# Side-chain swaps in a nanobody against a TRUD domain-containing protein

Target, a TRUD domain-containing protein or one domain of it: MQYHLASYYLPHEKPMVMIEKVHFVDEQQCICSVEVNKQGILSPFLNEDDALPNFYAIELMAQTIGVWNGYHGMVNYQKPTLGMLLGGRAIKSTLNAFPYNSHLMIHADLVLNDAKLANFECKITINQQIVTTGKLNVYEPDECELDNLFGQQRFG

Starting nanobody, numbered sequentially rather than by an antibody scheme: QVQLVESGGGLVQPGGSLRLSCAASGFISDNYIMAWFRQAPGKEREGVSWLHLKFGATTYVDSVKDRFTISRHNANNTVYLQMNMLKPEDTAIYYCAAFRLGLLFGNRNSGNYWGQGTQVTVSS

In silico complex, binder last:
Amino acid sequence: MQYHLASYYLPHEKPMVMIEKVHFVDEQQCICSVEVNKQGILSPFLNEDDALPNFYAIELMAQTIGVWNGYHGMVNYQKPTLGMLLGGRAIKSTLNAFPYNSHLMIHADLVLNDAKLANFECKITINQQIVTTGKLNVYEPDECELDNLFGQQRFG
Amino acid sequence: QVQLVESGGGLVQPGGSLRLSCAASGFISDNYIMAWFRQAPGKEREGVSWLHLKFGATTYVDSVKDRFTISRHNANNTVYLQMNMLKPEDTAIYYCAAFRLGLLFGNRNSGNYWGQGTQVTVSS
């Protein structure tokens, strides 16, 4: 059996789903892809050159981690253990924007998974060349932390 | 809790202008994309314009490009949609939305907020 589209594993709704296909998921890694074009899911975010600004790279990486989390939640019939990005990140890119018609491959590799905190090393490639790297720290907030961040928004 | 309240809708003649406002209660950090959507009778809700709060980048659907402008005032937590050269096909309920970046939760619309909508009617 192959994977569903990334949206199947993600909590996001249109238009915030920014990755398209899932290529591989196991206990340590997740690989997703998305096309940069006006006909696809990235169309709301393209600049005047129809390219995706590089500041969206962190969201592509985060959603790839989200696929990892959603996949394991479904397979294991468990509540996901990851929740949101922490503030600190080390994103480095060789591009100001990902060009129109590029095929982005997003890799997320789990480095550390403590009960409340996880670290991922991530990269984005075009034609197998690394164009962006980053280290993402994610954590699962408890209900008090969620209330402080989002007020009284329900998380059922 | 974040609440979004739209205002500025109404009836206008073709070729006219309106400015919609979206006031946010509560704290909205720069980790959000603010957006305007619209839903015409019998149609699906569609995105109209997007504003990245941190980087200021704006995007528009082709049908409103060069006629509509999304903006915000500094410090007052309000996003605007300036609508010029209005056409009957712009008739719709317009919704303000805010989408938080960097969330990884399954199954929940955490960090997504929608206003109740404001009616815009373009008719002679």

All structures and binding effects described here were predicted by computation, and none was measured experimentally.

## CDR3 on either side of its tip

For R108→K + S110→G, predicted binding to the target held about steady. In the binder's CDR3, R108 had only grazed target P11, and S110 target Q153; neither replacement kept a lasting contact. Elsewhere, binder F105 picked up target T81 while binder L103 lost target M84. The swapped side chains had apparently contributed little, and the starting nanobody remained the reference, the best design so far and the basis for the next candidate.

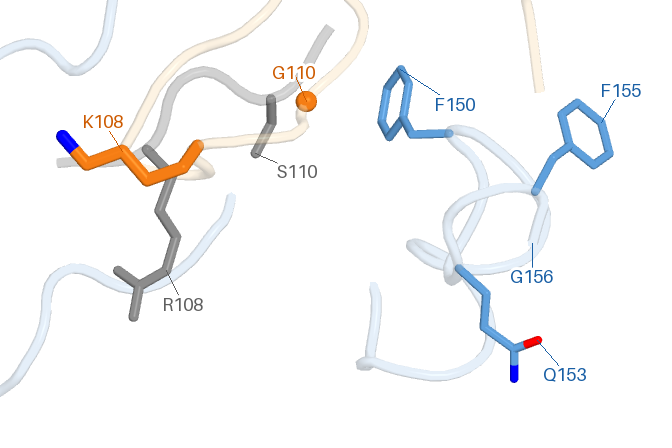
R108→K + S110→G, with old side chains in gray, new ones in orange, and target F150, Q153, F155 and G156 in blue. The close-ups each come from a single predicted structure, whose polar contacts are dashed; the discussion ignores those that don't recur across predictions.

When L101→T + N112→D was made, the binder was predicted to bind far worse. Binder L101 had rested against target M16 and E59, whereas binder N112 had no stable partner. The candidate could not be placed reliably on the target, so there were no new contacts to inspect. I suspected the shorter, more polar threonine, although the added charge at 112 could also have mattered.

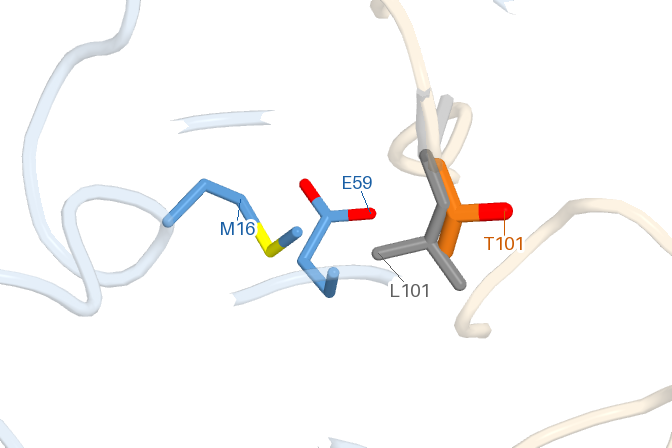
L101→T beside target M16 and E59.

Upon L101→P alone, the modelled complex formed far less readily, again without a dependable binding arrangement. Here the loss belonged to position 101. Proline lacks leucine's reach toward target M16 and E59, removes a backbone NH and restricts the chain. That may have been especially costly next to binder G102, whose backbone had hydrogen-bonded to target E59 and L85. Neither candidate altered at 101 was kept.

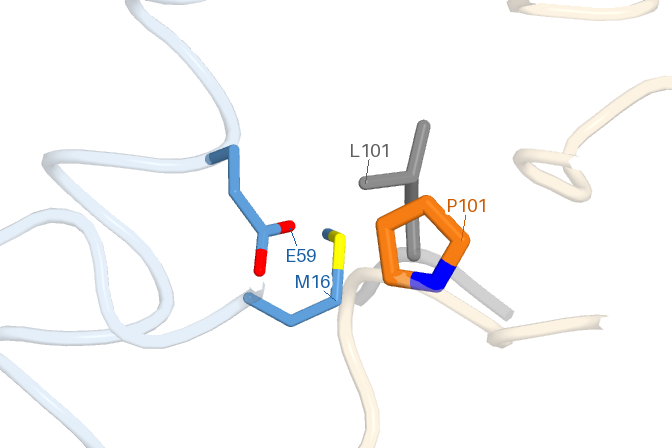
L101→P with target M16 and E59.

## CDR2 at target F55, and the CDR3 contacts

The binder with H52→G + R100→K was expected to bind far less avidly than the reference. In CDR2, H52 had lain against the aromatic rings of target F55 and Y56, and in CDR3, R100 had leaned on target F150. No trustworthy complex emerged, and the pair was dropped. Removing the histidine ring seemed the harsher change, since lysine at least preserves arginine's charge, but neither swap was tested alone.

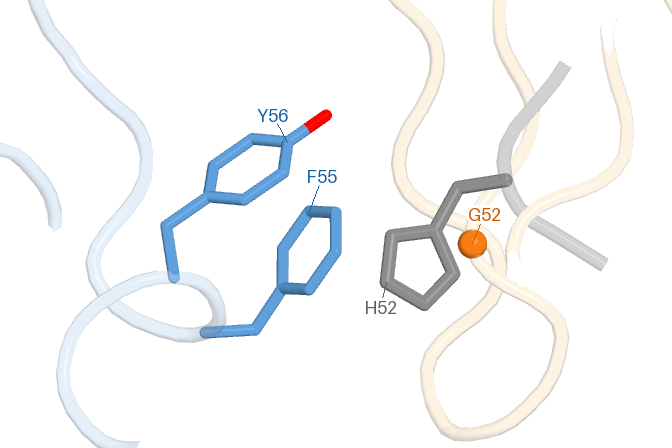
H52→G next to target F55 and Y56.

For F55→N + F105→Y, computed binding was lower. The binder's F55, in CDR2, had packed against the target's own F55, and asparagine kept that contact with a smaller, polar surface. At the CDR3 tip, F105 had touched target G83 and P141, while tyrosine lay on target L82 instead. Either poorer aromatic packing or the altered tip contact could have been responsible, and the reference stood.

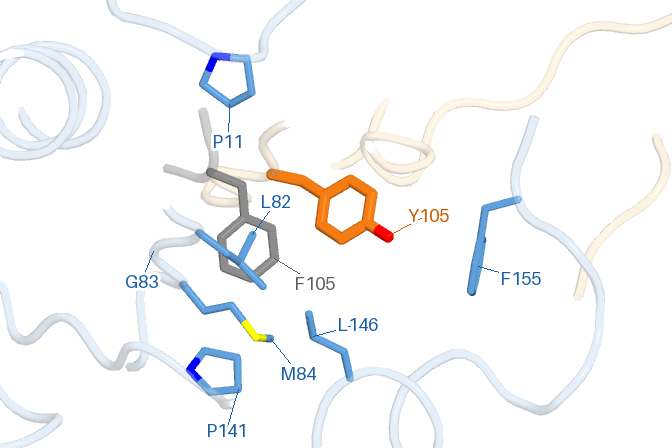
F105→Y among target residues including L82, G83, M84 and P141.

With A57→I in place, the binder was predicted to bind far worse. This CDR2 alanine had only brushed target F55, and the isoleucine version found no convincing position on the target. A light contact can look like room for a larger hydrophobic group, but the likelier reading was that a bulky, β-branched side chain did not fit here. Alanine stayed.

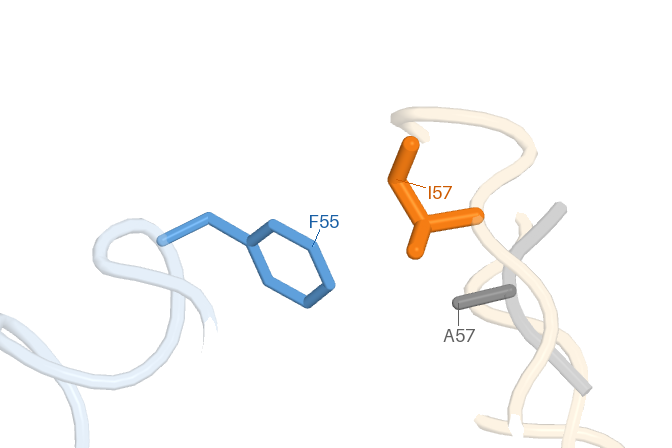
A57→I alongside target F55.

Upon R100→D + Y113→W, at the two ends of CDR3, the complex was computed to form far less readily. Binder R100 had packed against target F150, and binder Y113 had skimmed target F150 and Q153. Neither new residue held on to the target, and the nanobody shifted, its T59 gaining a hydrogen bond to the backbone of target L46. Aspartate both reverses arginine's charge and lacks its long packing surface, which may have loosened this edge, though the larger tryptophan could have shared the blame. Both swaps were discarded.

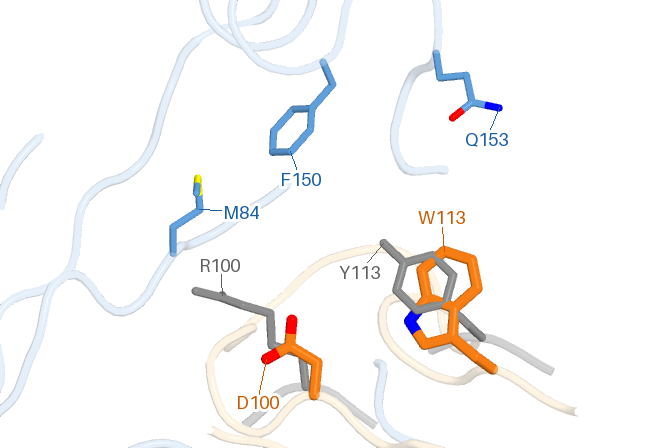
R100→D + Y113→W with target M84, F150 and Q153.

## The CDR3 tip, its neighbours and CDR1

The binder with L104→I + R108→K was expected to bind more avidly than the reference. Binder L104 had occupied a largely hydrophobic pocket lined by target A62, G66, G83, M84 and V138. Isoleucine gave up G66 but added target I65 and L85, keeping the other contacts and the backbone hydrogen bond to G83. Next door, binder F105 gained its own backbone bond to target G83 and packing against target N69 and T81.

Binder K108 only grazed target P11 and E13. Since that swap had already appeared in a neutral pair, I leaned toward isoleucine's shape as the explanation, though it was never isolated. The candidate became the reference, carrying both swaps forward.

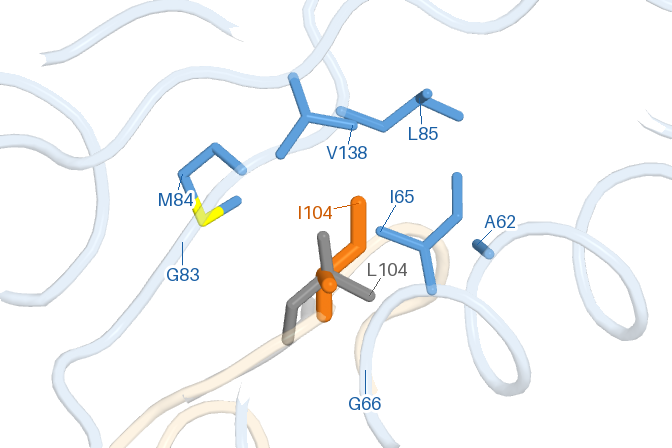
L104→I amid target A62, I65, G66, G83, M84, L85 and V138.

For F27→Y, predicted binding was essentially unchanged. This CDR1 position had no persistent contact with the target as either phenylalanine or tyrosine, so the added hydroxyl presumably had nothing to engage across the interface. The reference kept F27.

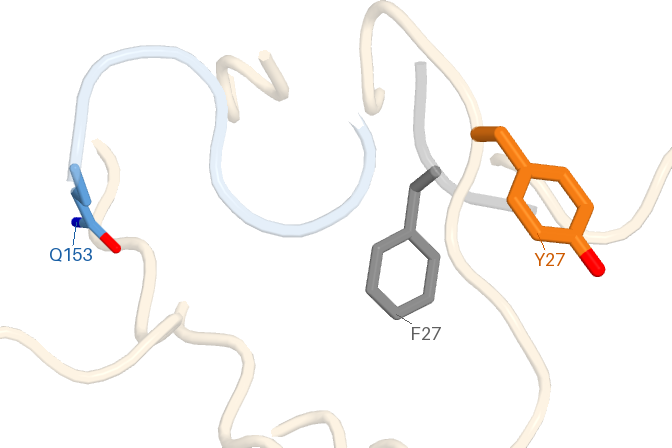
F27→Y shown with target Q153.

Once F105→S was made, the binder was predicted to bind better. The phenylalanine had lain across target N69, T81, L82 and G83. Serine preserved the backbone-to-backbone bond with G83 and added side-chain hydrogen bonds to target N69 and to the backbone of T81 and G83. Binder L103 also settled against target H12, and binder N109 hydrogen-bonded to target E13. This patch offered accessible polar groups, which a small hydroxyl could probably satisfy better than a ring; the earlier tyrosine would have held its hydroxyl much farther out. S105 joined the reference.

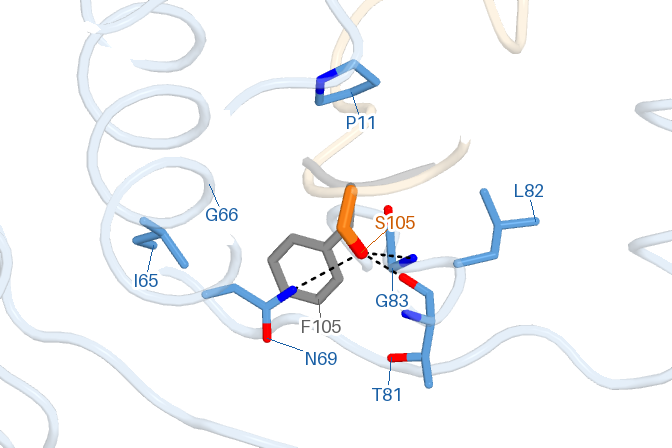
F105→S with target residues including N69, T81, L82 and G83.

Upon I104→M + G106→L, the modelled complex formed less readily. Methionine stayed in the pocket and kept the backbone bond to target G83, but lost isoleucine's packing against target G83 and M84 while gaining G66. Binder G106 had lightly touched target P11, P80, T81 and L82, and leucine now pressed on P11. Meanwhile binder L103 lost target P11 and H12, and binder R100 lost target M84. Flexible methionine may have fitted less snugly, or the new leucine may have crowded the loop. Neither was retained.

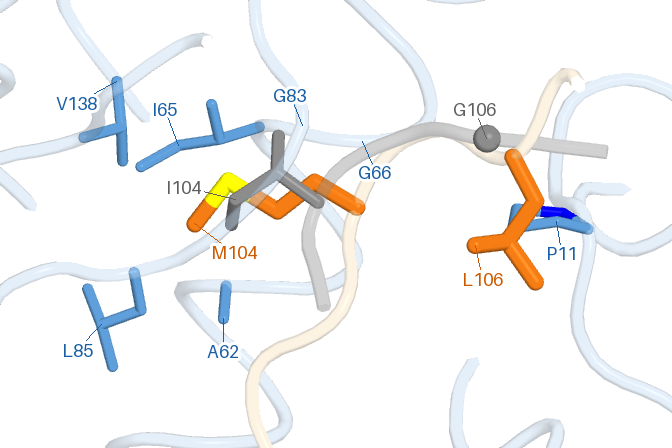
I104→M + G106→L with target P11, A62, I65, G66, G83, L85 and V138.

The binder with K108→R + S110→N was expected to bind less avidly than the reference. By this stage binder K108 was well engaged, hydrogen-bonding to the backbone of target S7, L10 and H12 and lying along P11 and E13. Arginine managed only glancing contact with P11 and E13. Binder N110 just reached target F150 and R154, where serine had made no steady contact.

Binder L101 regained target M16, but binder R100, L103 and I104 lost target M84, P11 and L85, respectively. Lysine's compact ammonium group plausibly suited the cluster of backbone carbonyls in this version of the loop, although asparagine's part could not be separated. The reference was unchanged.

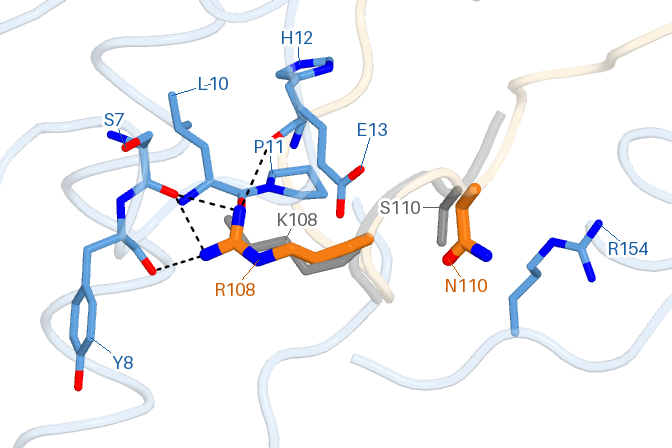
K108→R + S110→N with target S7, Y8, L10, P11, H12, E13 and R154.

For I33→V, computed binding was lower. In CDR1, I33 had nestled against target M16, F45 and Y56, whereas valine scarcely reached Y56. Binder I104 also lost its contact with target L85. Valine is only one carbon smaller, but that extra length appeared necessary to span this hydrophobic patch, and isoleucine was kept.

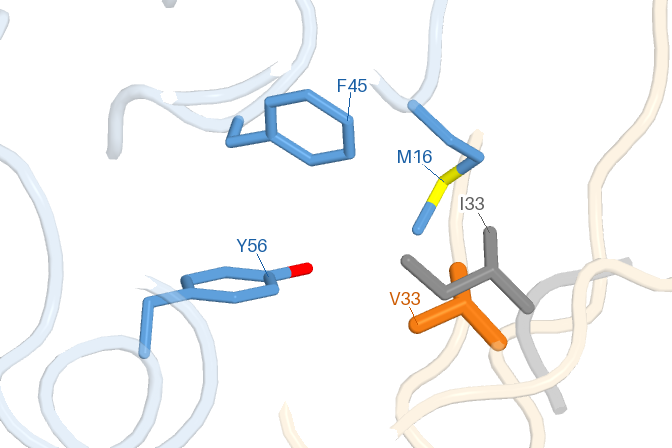
I33→V facing target M16, F45 and Y56.

When L101→S + S105→F was made, the binder was predicted to bind far worse. The swaps removed the leucine that had packed against target E59 and the hydroxyl that had bonded to target N69, T81 and G83, and no reliable complex remained. Phenylalanine at 105 had been less favorable than serine, yet compatible with a well-defined complex. That pointed to the loss of L101 as the larger problem, in line with the threonine and proline candidates. The pair was set aside.

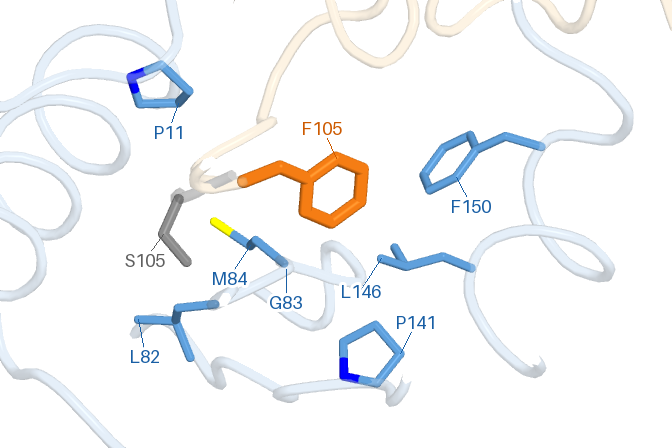
S105→F among target residues including P11, L82, G83, M84 and P141.

## The returning arm of CDR3 and the target's C-terminal end

Upon N107→P + S110→G, the complex was predicted to form more readily. Binder N107 had merely brushed target P11, whereas proline packed against target F150, Q153 and R154. Binder G110 lightly touched F150 and Q153, where serine had lacked a stable partner.

The loop's other contacts rearranged too. Binder L103 exchanged target P11 and H12 for F150, and binder R100 lost target M84. Binder N109 packed against target E13, and the backbone of binder N112 bonded to target Q153. Proline may have supplied both a packing surface and a fixed bend, with glycine easing the turn. S110→G had earlier been part of a neutral pair, but in a different loop sequence, so the credit stayed with the combination. It became the reference.

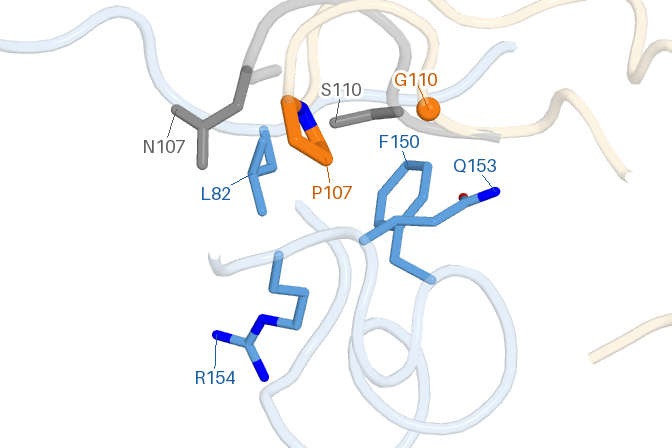
N107→P + S110→G with target L82, F150, Q153 and R154.

The binder with Y113→L was expected to bind about as avidly as the reference. Tyrosine had hydrogen-bonded to the backbone of target L149 and rested on target Q153, while leucine made no lasting contact. Backbone bonds from binder Q1 to target N148, and from binder G111 and N112 to target Q153, also disappeared, although binder L103 recovered target P11 and H12. The contacts did not readily explain why these losses cost so little. Y113 stayed.

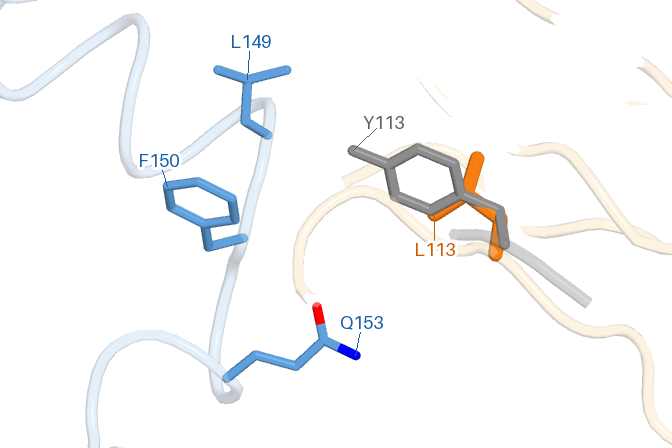
Y113→L beside target L149, F150 and Q153.

## The whole interface

The best design overall carried L104→I + F105→S + N107→P + R108→K + S110→G, all in CDR3. It was predicted to bind far better than the starting nanobody, and its interface was modelled with confidence.

Final sequence: QVQLVESGGGLVQPGGSLRLSCAASGFISDNYIMAWFRQAPGKEREGVSWLHLKFGATTYVDSVKDRFTISRHNANNTVYLQMNMLKPEDTAIYYCAAFRLGLISGPKNGGNYWGQGTQVTVSS

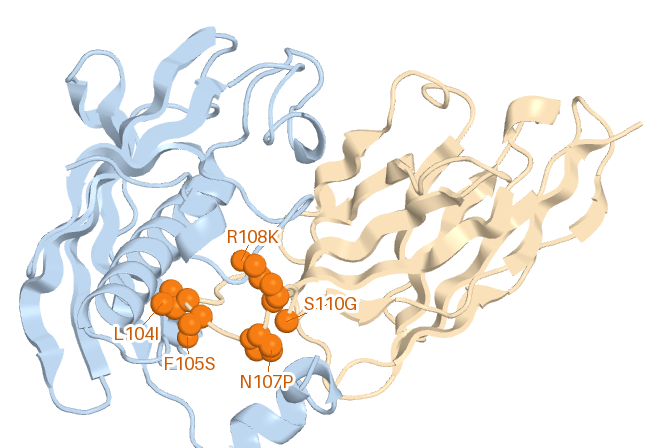
The whole final complex, with the target in pale blue, the binder in pale orange and side chains that differ from the start as orange spheres.

The predictions favored a CDR3 whose backbone, at binder G102, I104 and S105, paired with target L85 and G83. Around that pairing they favored leucine at 101, a branched hydrophobic isoleucine at 104 for the pocket around target A62, I65 and V138, and a small hydrogen-bonding serine at 105. Farther along the binder, the preferred combination had proline at 107 against the target's C-terminal end, lysine at 108 against the backbone of target S7 and L10, and glycine at 110. The preferences at 104, 107, 108 and 110 rested on paired swaps.

Outside CDR3, the models favored the full reach of binder I33 toward target F45 and Y56, and rings at binder 52 and 55 with a small residue at 57 around target F55. Binder F37 and F99 on target P15, binder W50 and T59 on target P44, and the salt bridge from binder D62 to target K38 appeared in both the starting and final complexes but were never varied.

The clearest things to avoid in the binder were proline at 101, bulk at 57 and a shorter side chain at 33. Pairs that put a small polar residue at 101, stripped the ring from 52 or placed an acid at 100 also fared very poorly in the predictions.